A phenylalanine sits on a loop of acylphosphatase, just ahead of a helix that presents aromatic, polar and charged side chains. This patch, with neighboring loops and the end of the chain, is the site addressed here by an antibody Fv.

Target sequence: MSDLASVQIAVYGLVQGVFFRYFTEQKARQLGLTGYVRNLPQEGTVEVRAEGERNKLETLINYLKVGPPTAKVTDVTTKWSEYTGGYFAFHIRH

Starting Fv: VH: QVQLVQSGAEVKKPGSSVKVSCKVSGGSLRNYLYNWVRQAPGQGLEWMGRIITVFGFINYAQKFQGRVTITADESTSTAYMELSSLRSEDTAVYYCARAEDDGIMDIWGQGTMVTVSS VL: DIQMTQSPSSLSASVGDRVTITCQASQDVYDWLNWYQHKPGKAPNLLISDASKLQTGVPSRFSGSGSGTHFTFTISSLQPEDIATYYCQHDLTLVYLTFGQGTKLEIK

Backbone model:
């Protein structure tokens, strides 16, 4: 049985202006996940909401802990919740 | 001041390939997104694909999938677009355009005219 | 694919007229919509980014508005040098970057 979940992720560090959102979109689409990624300018963080298979979500989180070569990730926090099915694709938001 | 300098005009026969270059002058190729856009005579602008150079992530428009190859060479600060199996409808001006992390194409090359004829 | 439909396809107006061009997206593109001016023999020129942000050096007679699926581009007082084709363009995802079909603007 598939184990579908939802996760809210916050990424801290030098993570804005470094193609982090494109990196995230690429990885999430490769993993078959839905949701969004956006910058939070006042906090200097990247916010991710992702849904799909739990093992794929965990793989995404591991990618986000590293980030693209242009980034310097200092911390990643997660909050898990139940799958909603509310996203049809994975998109960058502004 | 950064400029994108493209290779010169080309005349090609149907069935052949063309490779257009886009050299970054006055800056670095690395850490940018490079789009390729064309315009055939009497037609609108048409996005072909892009590369994010630092990751080597490449995406192609569905229409060109299988015929277009986009690459970059950091050692020469040059991006390339190659279009194969040319047809007369591929006659167009081909542009490269640079974007930062926001995806906004605010720096464009001068264009390269490619004419496909017998 | 996201379809971008501009209206009108062509437009003839007099110097001093207010010109309005619309762009309709087939699905929500938030405010990730740009407007370009393209004159023959020149590279496209970005006028407005993110629906409403006027680019540096672009005259204030140009403006944009909208979000979601409906967007408007306006020239408040048409000048002779504004003869061009105008394009809307979105960049929602890595594979869904498209231009509208263009609006050819002519001086009457």
């Amino acid at each position: 049985m598939s184990d579908l979940a939802s996760v809210q992720i916050a990424v801290y560090g030098l993570v804005q202006g470094v193609f982090f959102r494109y990196f995230t979109e690429q990885k999430a689409r490769q993993l078959g996940l839905t949701g969004y990624v956006r910058n939070l300018p006042q906090e200097g963080t990247v916010e991710v909401r992702a849904e799909g298979e739990r093992n794929k979500l965990e793989t995404l989180i591991n990618y986000l802990k590293v980030g693209p070569p242009t980034a310097k990730v200092t911390d990643v926090t997660t909050k898990w919740s139940e799958y909603t099915g509310g996203y049809f694709a994975f998109h960058i938001r502004h | 001041q950064v400029q994108l300098v493209q290779s010169g005009a080309e005349v090609k026969k149907p069935g052949s390939s063309v490779k257009v270059s886009c050299k970054v002058s006055g800056g670095s190729l690395r850490n940018y997104l490079y789009n390729w856009v064309r315009q055939a005579p009497g037609q609108g602008l048409e996005w072909m694909g892009r590369i994010i150079t630092v990751f080597g992530f490449i995406n192609y428009a569905q229409k060109f999938q299988g015929r277009v190859t986009i690459t970059a060479d950091e050692s020469t600060s040059t991006a390339y677009m190659e279009l194969s199996s040319l047809r007369s409808e591929d006659t167009a001006v081909y542009y490269c355009a640079r974007a930062e992390d926001d995806g906004i194409m605010d720096i464009w090359g001068q264009g390269t005219m490619v004419t496909v004829s017998s | 694919d996201i379809q971008m439909t501009q209206s009108p396809s062509s437009l003839s107006a007099s110097v001093g007229d207010r010109v309005t061009i619309t762009c309709q997206a087939s699905q929500d593109v938030y405010d990730w919509l740009n407007w370009y001016q393209h004159k023959p023999g020149k590279a496209p020129n970005l006028l407005i980014s993110d629906a409403s942000k006027l680019q540096t050096g672009v005259p204030s007679r140009f403006s944009g508005s909208g979000s979601g699926t409906h967007f408007t581009f306006t020239i408040s007082s048409l000048q002779p040098e504004d003869i061009a084709t105008y394009y809307c363009q979105h960049d929602l995802t890595l594979v869904y970057l498209t231009f509208g079909q263009g609006t050819k603007l002519e001086i009457k």

All structures and outcomes are computed, so any verdict on binding describes the predicted quality of an interface that no experiment has tested. Residues are numbered sequentially along each chain, without an antibody numbering scheme. Each variant is built from and compared with the reference, the best design so far, beginning with the starting Fv.

## Variant 1

What happens with heavy-chain L33W and D101L plus light-chain Y30S?

Prediction: The variant underperforms badly in silico, with no reliable binding pose. In the reference, heavy-chain Asp101 in CDR-H3 forms a salt bridge with target Arg21 and hydrogen-bonds to the backbone of target Val18 and Phe19. A leucine side chain can do neither. The other mutations enlarge a residue lying against target Phe19 and Tyr22 and remove a tyrosine bonded to target Arg93, so the cause may be shared.

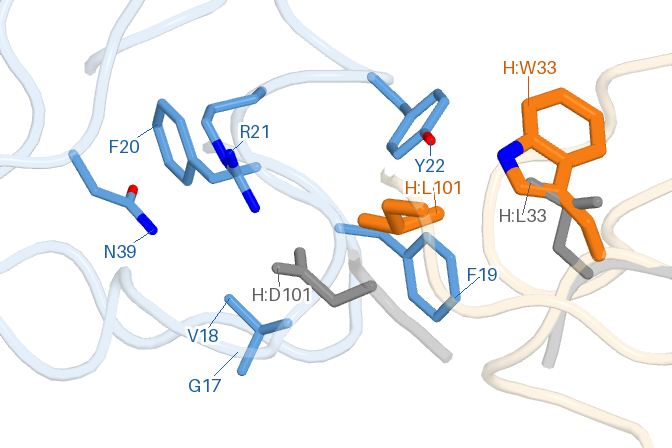
Heavy-chain D101L and L33W are laid onto the earlier pose near target Phe19, Arg21 and Tyr22, with old side chains gray, new ones orange and target residues blue. The close-ups each come from a single predicted structure, whose polar contacts are dashed; the text goes by what most predictions agree on, which may be fewer bonds.

## Variant 2

How do heavy-chain F55Y and N59Q fare alongside light-chain L94N?

Prediction: They underperform by a wide margin, and the model cannot place the Fv confidently. Heavy-chain Phe55 in CDR-H2 normally rests among target Phe19, Phe23, Pro68 and Pro69, where an added hydroxyl may lack a partner. Light-chain Leu94 also gives up a nonpolar side chain that met target Tyr22.

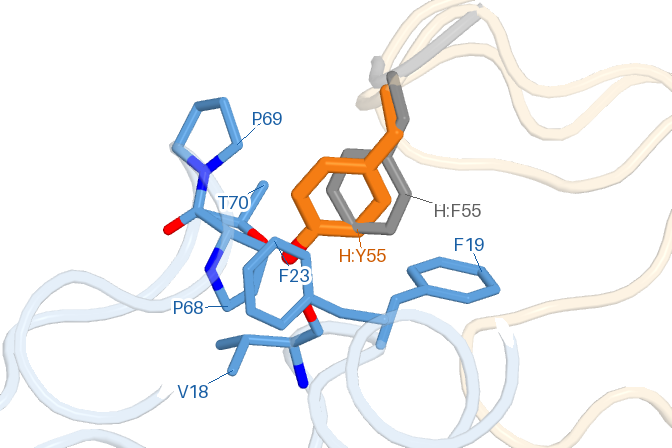
Heavy-chain F55Y is laid onto the earlier pose beside target Phe19, Phe23, Pro68 and Pro69.

## Variant 3

What follows from heavy-chain D101E and G103V with light-chain Y96W?

Prediction: This combination underperforms in silico. Heavy-chain Glu101 keeps the salt bridge to target Arg21 but shifts its backbone partners to target Gly17, Phe19 and Phe20. Heavy-chain Val103 reaches target Tyr22, while light-chain position 96 stays out of contact. The contacts alone do not explain the decline.

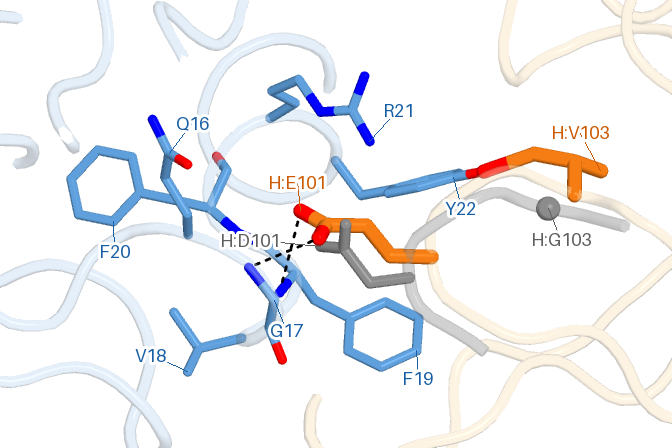
Heavy-chain D101E and G103V appear with the target stretch from Gln16 to Tyr22.

## Variant 4

Where do heavy-chain N31Y, Y32T and F55S take the design?

Prediction: It underperforms severely, leaving no trustworthy pose. Serine is small and polar, so it probably cannot cover the target phenylalanines and prolines as heavy-chain Phe55 does. The CDR-H1 mutations, near target Thr70 and Phe19, may contribute.

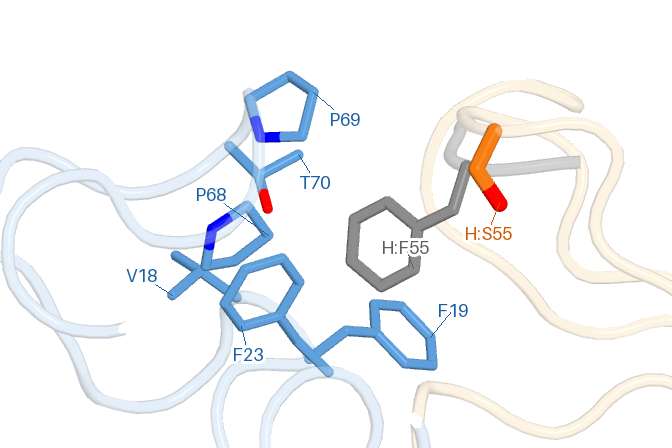
Heavy-chain F55S is laid onto the earlier pose near target Phe19, Phe23 and Pro68.

## Variant 5

What about heavy-chain E100D with light-chain L94S?

Prediction: The variant outperforms in silico and becomes the reference. Light-chain position 94 in CDR-L3 leaves target Tyr22 and lies loosely near target Glu25 and Arg29, while light-chain Thr93 gains a hydrogen bond to that glutamate. A small hydroxyl side chain may suit this charged stretch of helix. Heavy-chain position 100 only grazes target Phe19 before and after, but neither mutation is tested alone.

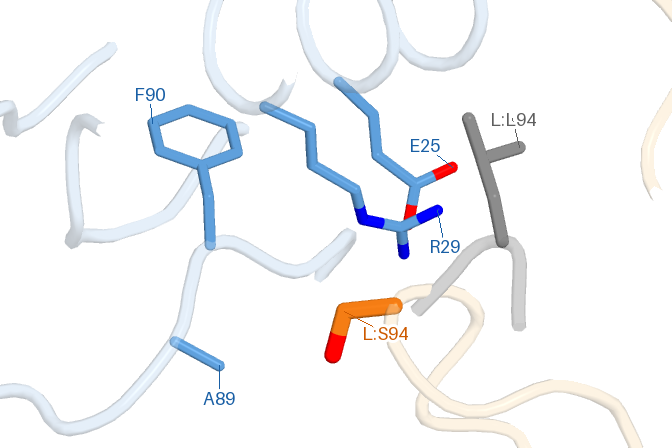
Light-chain L94S is shown near target Glu25 and Arg29, with the old binder laid onto the new pose.

## Variant 6

How does heavy-chain F57Y do with light-chain Y30E and D91E?

Prediction: It outperforms the reference, and all three mutations carry forward. Heavy-chain Phe57 lay against target Gln26; tyrosine keeps that contact, adds target Tyr22 and hydrogen-bonds to target Glu25. A ring with a polar tip plausibly fits this mixed surface. Light-chain position 30 remains marginal, and position 91 loses its hydrogen bond to target His94 as light-chain Asp31 and Trp32 each gain one.

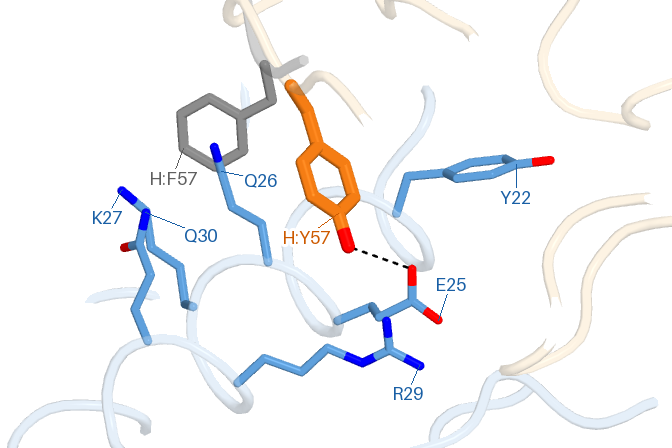
Heavy-chain F57Y is shown with target Tyr22, Glu25, Gln26 and Arg29.

## Variant 7

What comes of heavy-chain D101G with light-chain L92F and Y96R?

Prediction: The result underperforms drastically, and its placement on the target is uncertain. Glycine removes the carboxylate that pairs with target Arg21 and accepts a hydrogen bond from the target loop backbone. That is the likeliest cause, since the two light-chain positions had little or no target contact.

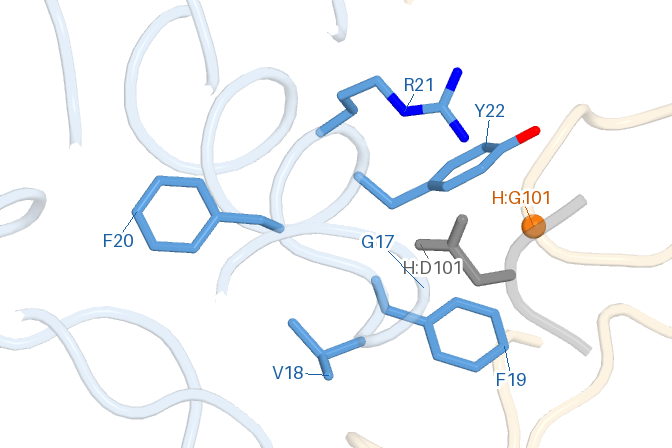
Heavy-chain D101G is shown beside target Gly17, Phe19 and Arg21.

## Variant 8

And heavy-chain F55R and D101E together with light-chain S94I?

Prediction: Here the design underperforms heavily in silico, with no dependable pose. Arginine brings charge to a position that touched target Tyr22, Phe23, Gln26 and Pro68, a largely nonpolar group. Glutamate lengthens the acid facing target Arg21, and isoleucine adds nonpolar bulk near target Glu25 and Arg29. Any of these could hurt.

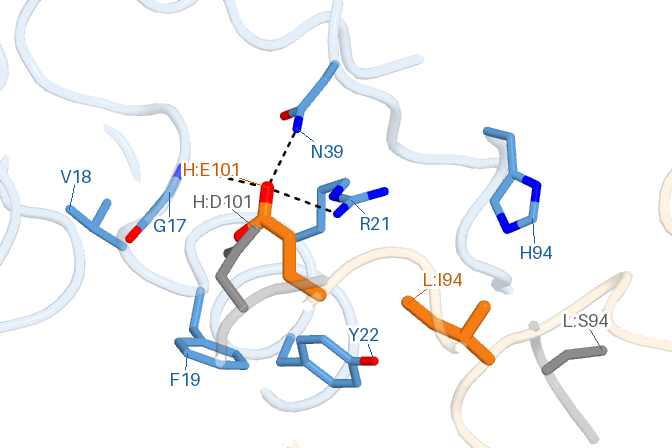
Heavy-chain D101E and light-chain S94I appear with target Phe19, Arg21, Tyr22 and His94.

## Variant 9

What do heavy-chain F55L and light-chain T93S bring?

Prediction: The variant performs on a par with the reference, which stays. Heavy-chain Leu55 still meets target Tyr22, Phe23 and Pro68, losing target Gln26, so an aromatic ring appears optional here. Light-chain Ser93 turns a faint contact into hydrogen bonds with target Glu25 and Arg29, without a net gain.

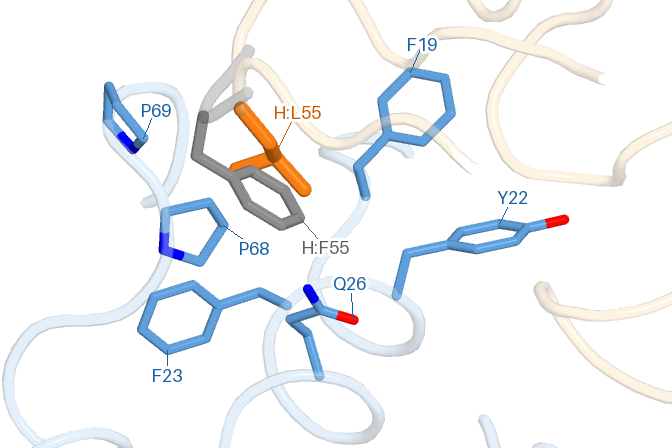
Heavy-chain F55L is shown among target Tyr22, Phe23, Gln26 and Pro68.

## Variant 10

What if heavy-chain L33A and F55L accompany light-chain W32S?

Prediction: In silico the two designs are about level, and the reference is unchanged. Heavy-chain Leu55 sits as in the previous variant, and heavy-chain Ala33 keeps target Phe19 but loses Tyr22. Light-chain Ser32 gives up tryptophan's packing and hydrogen bond with target His94. These contacts seem dispensable, although a new salt bridge from heavy-chain Asp102 to target Arg21 may compensate.

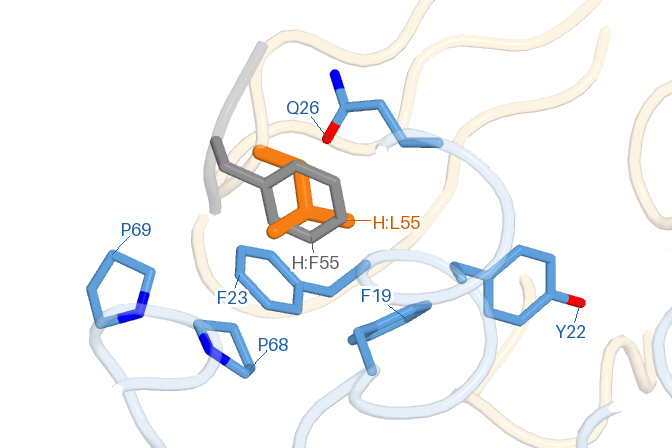
Heavy-chain F55L appears beside target Phe19, Tyr22, Phe23 and Pro68.

## Variant 11

How do heavy-chain G56L and Y57W fare with light-chain W32L?

Prediction: They underperform the reference. Heavy-chain Trp57 lies against target Phe23 and Gln26 but lacks tyrosine's hydrogen bond to target Glu25. Heavy-chain Leu56 finds no lasting contact and may strain a loop that had glycine. Light-chain Leu32 loses target His94, though serine did much the same without an overall penalty.

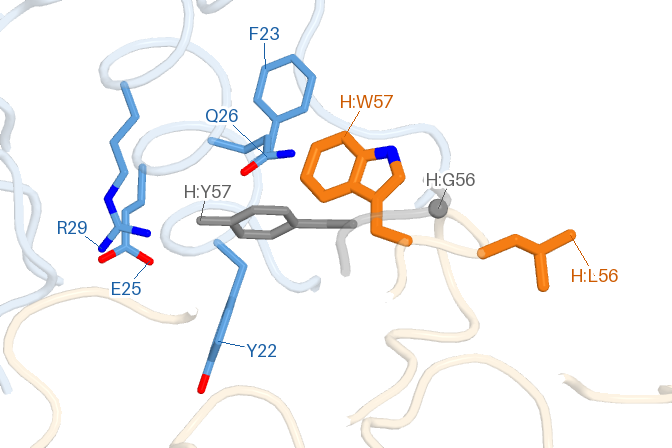
Heavy-chain Y57W and G56L are shown near target Phe23, Glu25 and Gln26.

## Variant 12

What is the effect of heavy-chain Y32L and G103F plus light-chain S94K?

Prediction: The variant underperforms sharply in silico. Heavy-chain Phe103 and light-chain Lys94 both press against target Tyr22, while heavy-chain Leu33 and Arg50 lose their hold on it. The larger side chains may be displacing established contacts. Heavy-chain position 32 still only brushes target Phe19.

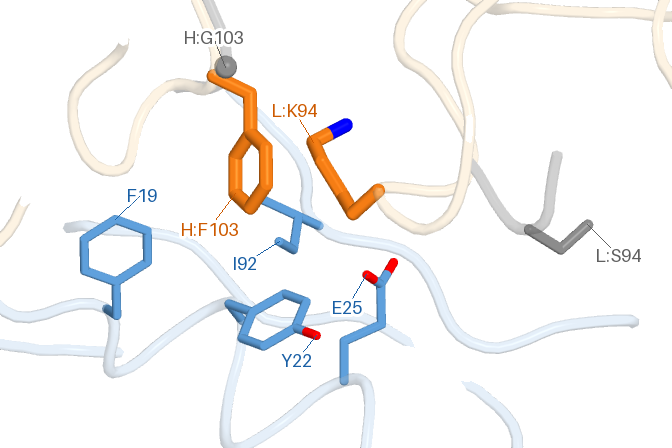
Light-chain S94K and heavy-chain G103F appear near target Phe19, Tyr22 and Ile92, with the old binder laid onto the new pose.

## Variant 13

Where do heavy-chain I52T and Y57H lead, with light-chain E30I?

Prediction: This set underperforms by a large margin. Heavy-chain Ile52 lay against target Phe19 and Tyr22, whereas the smaller, more polar threonine hardly reaches the former. Heavy-chain His57 keeps target Gln26 but loses Tyr22 and the bond to Glu25. Light-chain position 30 stays peripheral, so weaker CDR-H2 contacts are the probable cause.

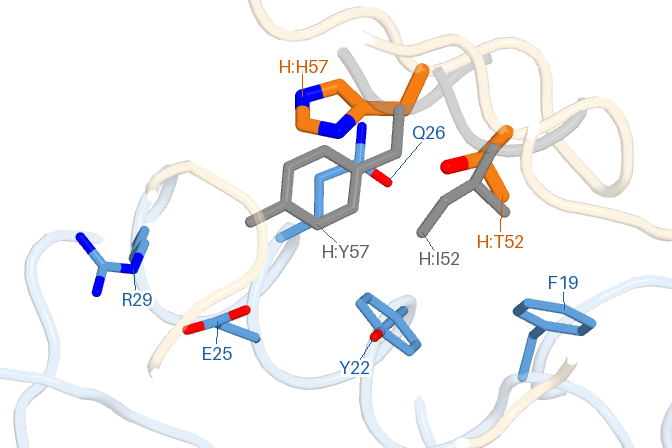
Heavy-chain Y57H and I52T are shown with target Phe19, Tyr22, Glu25 and Gln26.

## Variant 14

What results from heavy-chain F55L and A99G with light-chain V95D?

Prediction: The variant outperforms in silico and takes over as the reference. Light-chain Val95 had no stable contact, but aspartate forms a salt bridge with target Arg29. Heavy-chain Tyr57 also bonds to that arginine, and heavy-chain Asp102 pairs with target Arg21. Heavy-chain Leu55 covers target Tyr22, Phe23 and Pro68, while Gly99 loses a slight touch on target Phe19. Since earlier F55L variants only tied, the new charge pairing is a plausible, though not isolated, source of the gain.

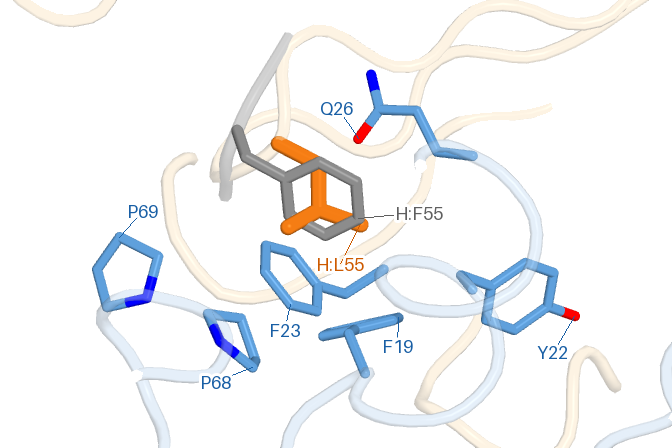
Heavy-chain F55L is shown with target Tyr22, Phe23, Pro68 and Pro69.

## Variant 15

How does the design respond to heavy-chain R50Y, N59H and D100G?

Prediction: It underperforms in silico. Heavy-chain Arg50 rested against target Tyr22, which the replacement tyrosine only skims, and positions 59 and 100 remain marginal. Heavy-chain Tyr57 loses its bond to target Arg29, and heavy-chain Asp102 its salt bridge to target Arg21. The mutated residues may therefore help position their neighbors.

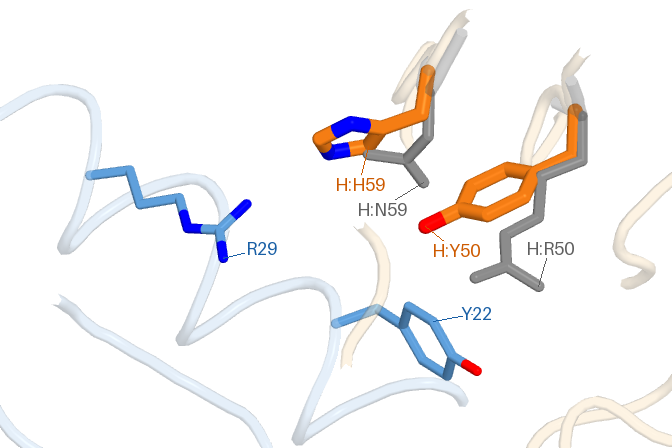
Heavy-chain R50Y and N59H appear beside target Tyr22 and Arg29.

## Variant 16

What happens with heavy-chain I52Y, Y57W and D101E?

Prediction: Together they underperform greatly. Heavy-chain Tyr52 keeps target Phe19 but loses Tyr22, and heavy-chain Trp57 forfeits the hydrogen bonds to target Glu25 and Arg29. Heavy-chain Glu101 retains the salt bridge to target Arg21, yet heavy-chain Leu55 slips off target Tyr22 and Phe23. Three enlarged side chains may disturb the fit along the helix.

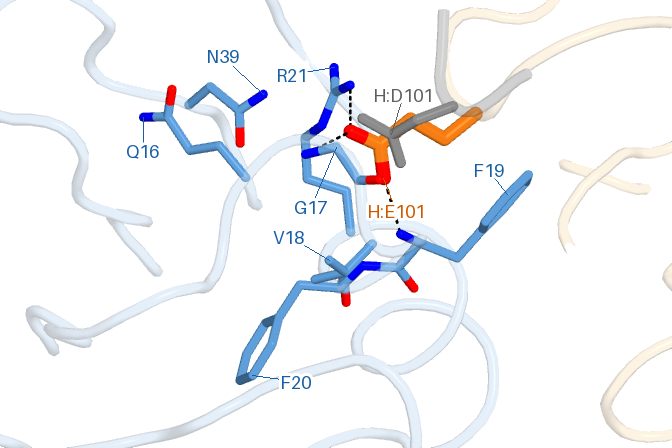
Heavy-chain D101E is shown near target Gly17, Phe19 and Arg21.

## Variant 17

What about heavy-chain N31K, L55V and Y57G?

Prediction: In silico, this variant underperforms the reference by far. Heavy-chain Val55 still reaches target Phe23 and gains a backbone hydrogen bond to target Gln26, but misses Tyr22 and Pro68. Heavy-chain Gly57 has neither ring nor hydroxyl to offer the helix. With heavy-chain position 31 peripheral either way, the shrunken CDR-H2 side chains are the likely explanation.

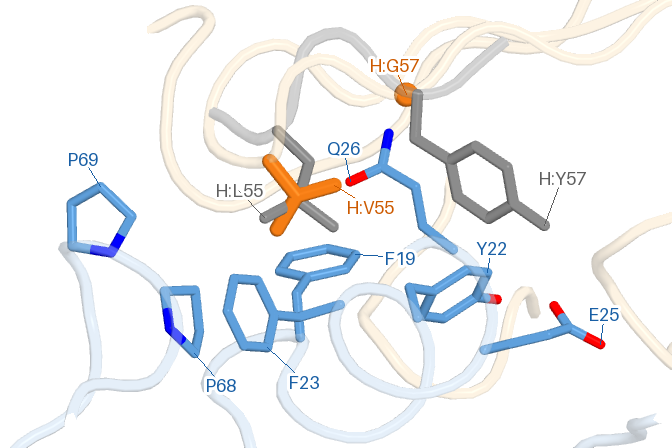
Heavy-chain L55V and Y57G appear with target Tyr22, Phe23, Glu25, Gln26 and Pro68.

## Variant 18

How do heavy-chain I52L and Y57T compare?

Prediction: The pair underperforms. Heavy-chain Leu52 preserves the contacts with target Phe19 and Tyr22. Heavy-chain Thr57 hydrogen-bonds to target Gln26 but no longer reaches Tyr22, Glu25 or Arg29. A hydroxyl seems insufficient without tyrosine's ring and length.

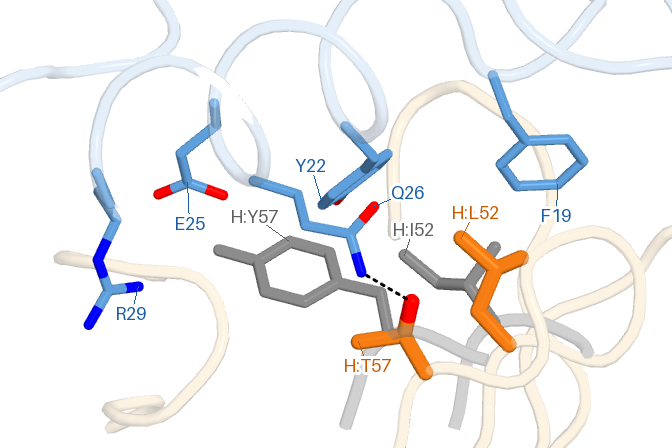
Heavy-chain Y57T and I52L are shown near target Phe19, Tyr22, Glu25 and Gln26.

## What the target asks of a binder

Variant 14 is the best design, far outperforming the starting Fv in silico with a confidently predicted interface. It carries heavy-chain F55L, F57Y, A99G and E100D, and light-chain Y30E, D91E, L94S and V95D.

Final Fv: VH: QVQLVQSGAEVKKPGSSVKVSCKVSGGSLRNYLYNWVRQAPGQGLEWMGRIITVLGYINYAQKFQGRVTITADESTSTAYMELSSLRSEDTAVYYCARGDDDGIMDIWGQGTMVTVSS VL: DIQMTQSPSSLSASVGDRVTITCQASQDVEDWLNWYQHKPGKAPNLLISDASKLQTGVPSRFSGSGSGTHFTFTISSLQPEDIATYYCQHELTSDYLTFGQGTKLEIK

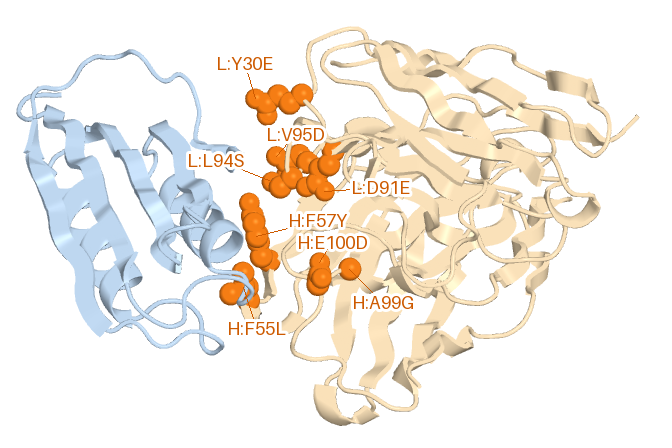
The whole final complex shows the target in pale blue and the binder in pale orange, with side chains that differ from the start as orange spheres.

The predictions favor a nonpolar center bordered by acids. Target Phe19, Tyr22, Phe23 and Pro68 are covered by heavy-chain Ile52 and by leucine or phenylalanine at heavy-chain 55, with heavy-chain Leu33 and Arg50 alongside. Heavy-chain Tyr57 joins that center to the polar part of the helix, laying its ring against target Tyr22 and Gln26 and bonding to Glu25 and Arg29.

Both helix arginines are best met by aspartates: heavy-chain Asp101 and Asp102 for target Arg21, and light-chain Asp95 for target Arg29. Heavy-chain Asp101 also engages the target loop backbone, and every variant replacing it underperforms, even with glutamate. A small serine at light-chain 94 suits target Glu25, while the light-chain contact with target His94 appears more negotiable.

Because the mutations came in groups, these preferences are inferences. They argue against polar or charged residues at heavy-chain 55, against replacing heavy-chain Tyr57, and against adding bulk around target Tyr22 at heavy-chain 52 and 103 or light-chain 94.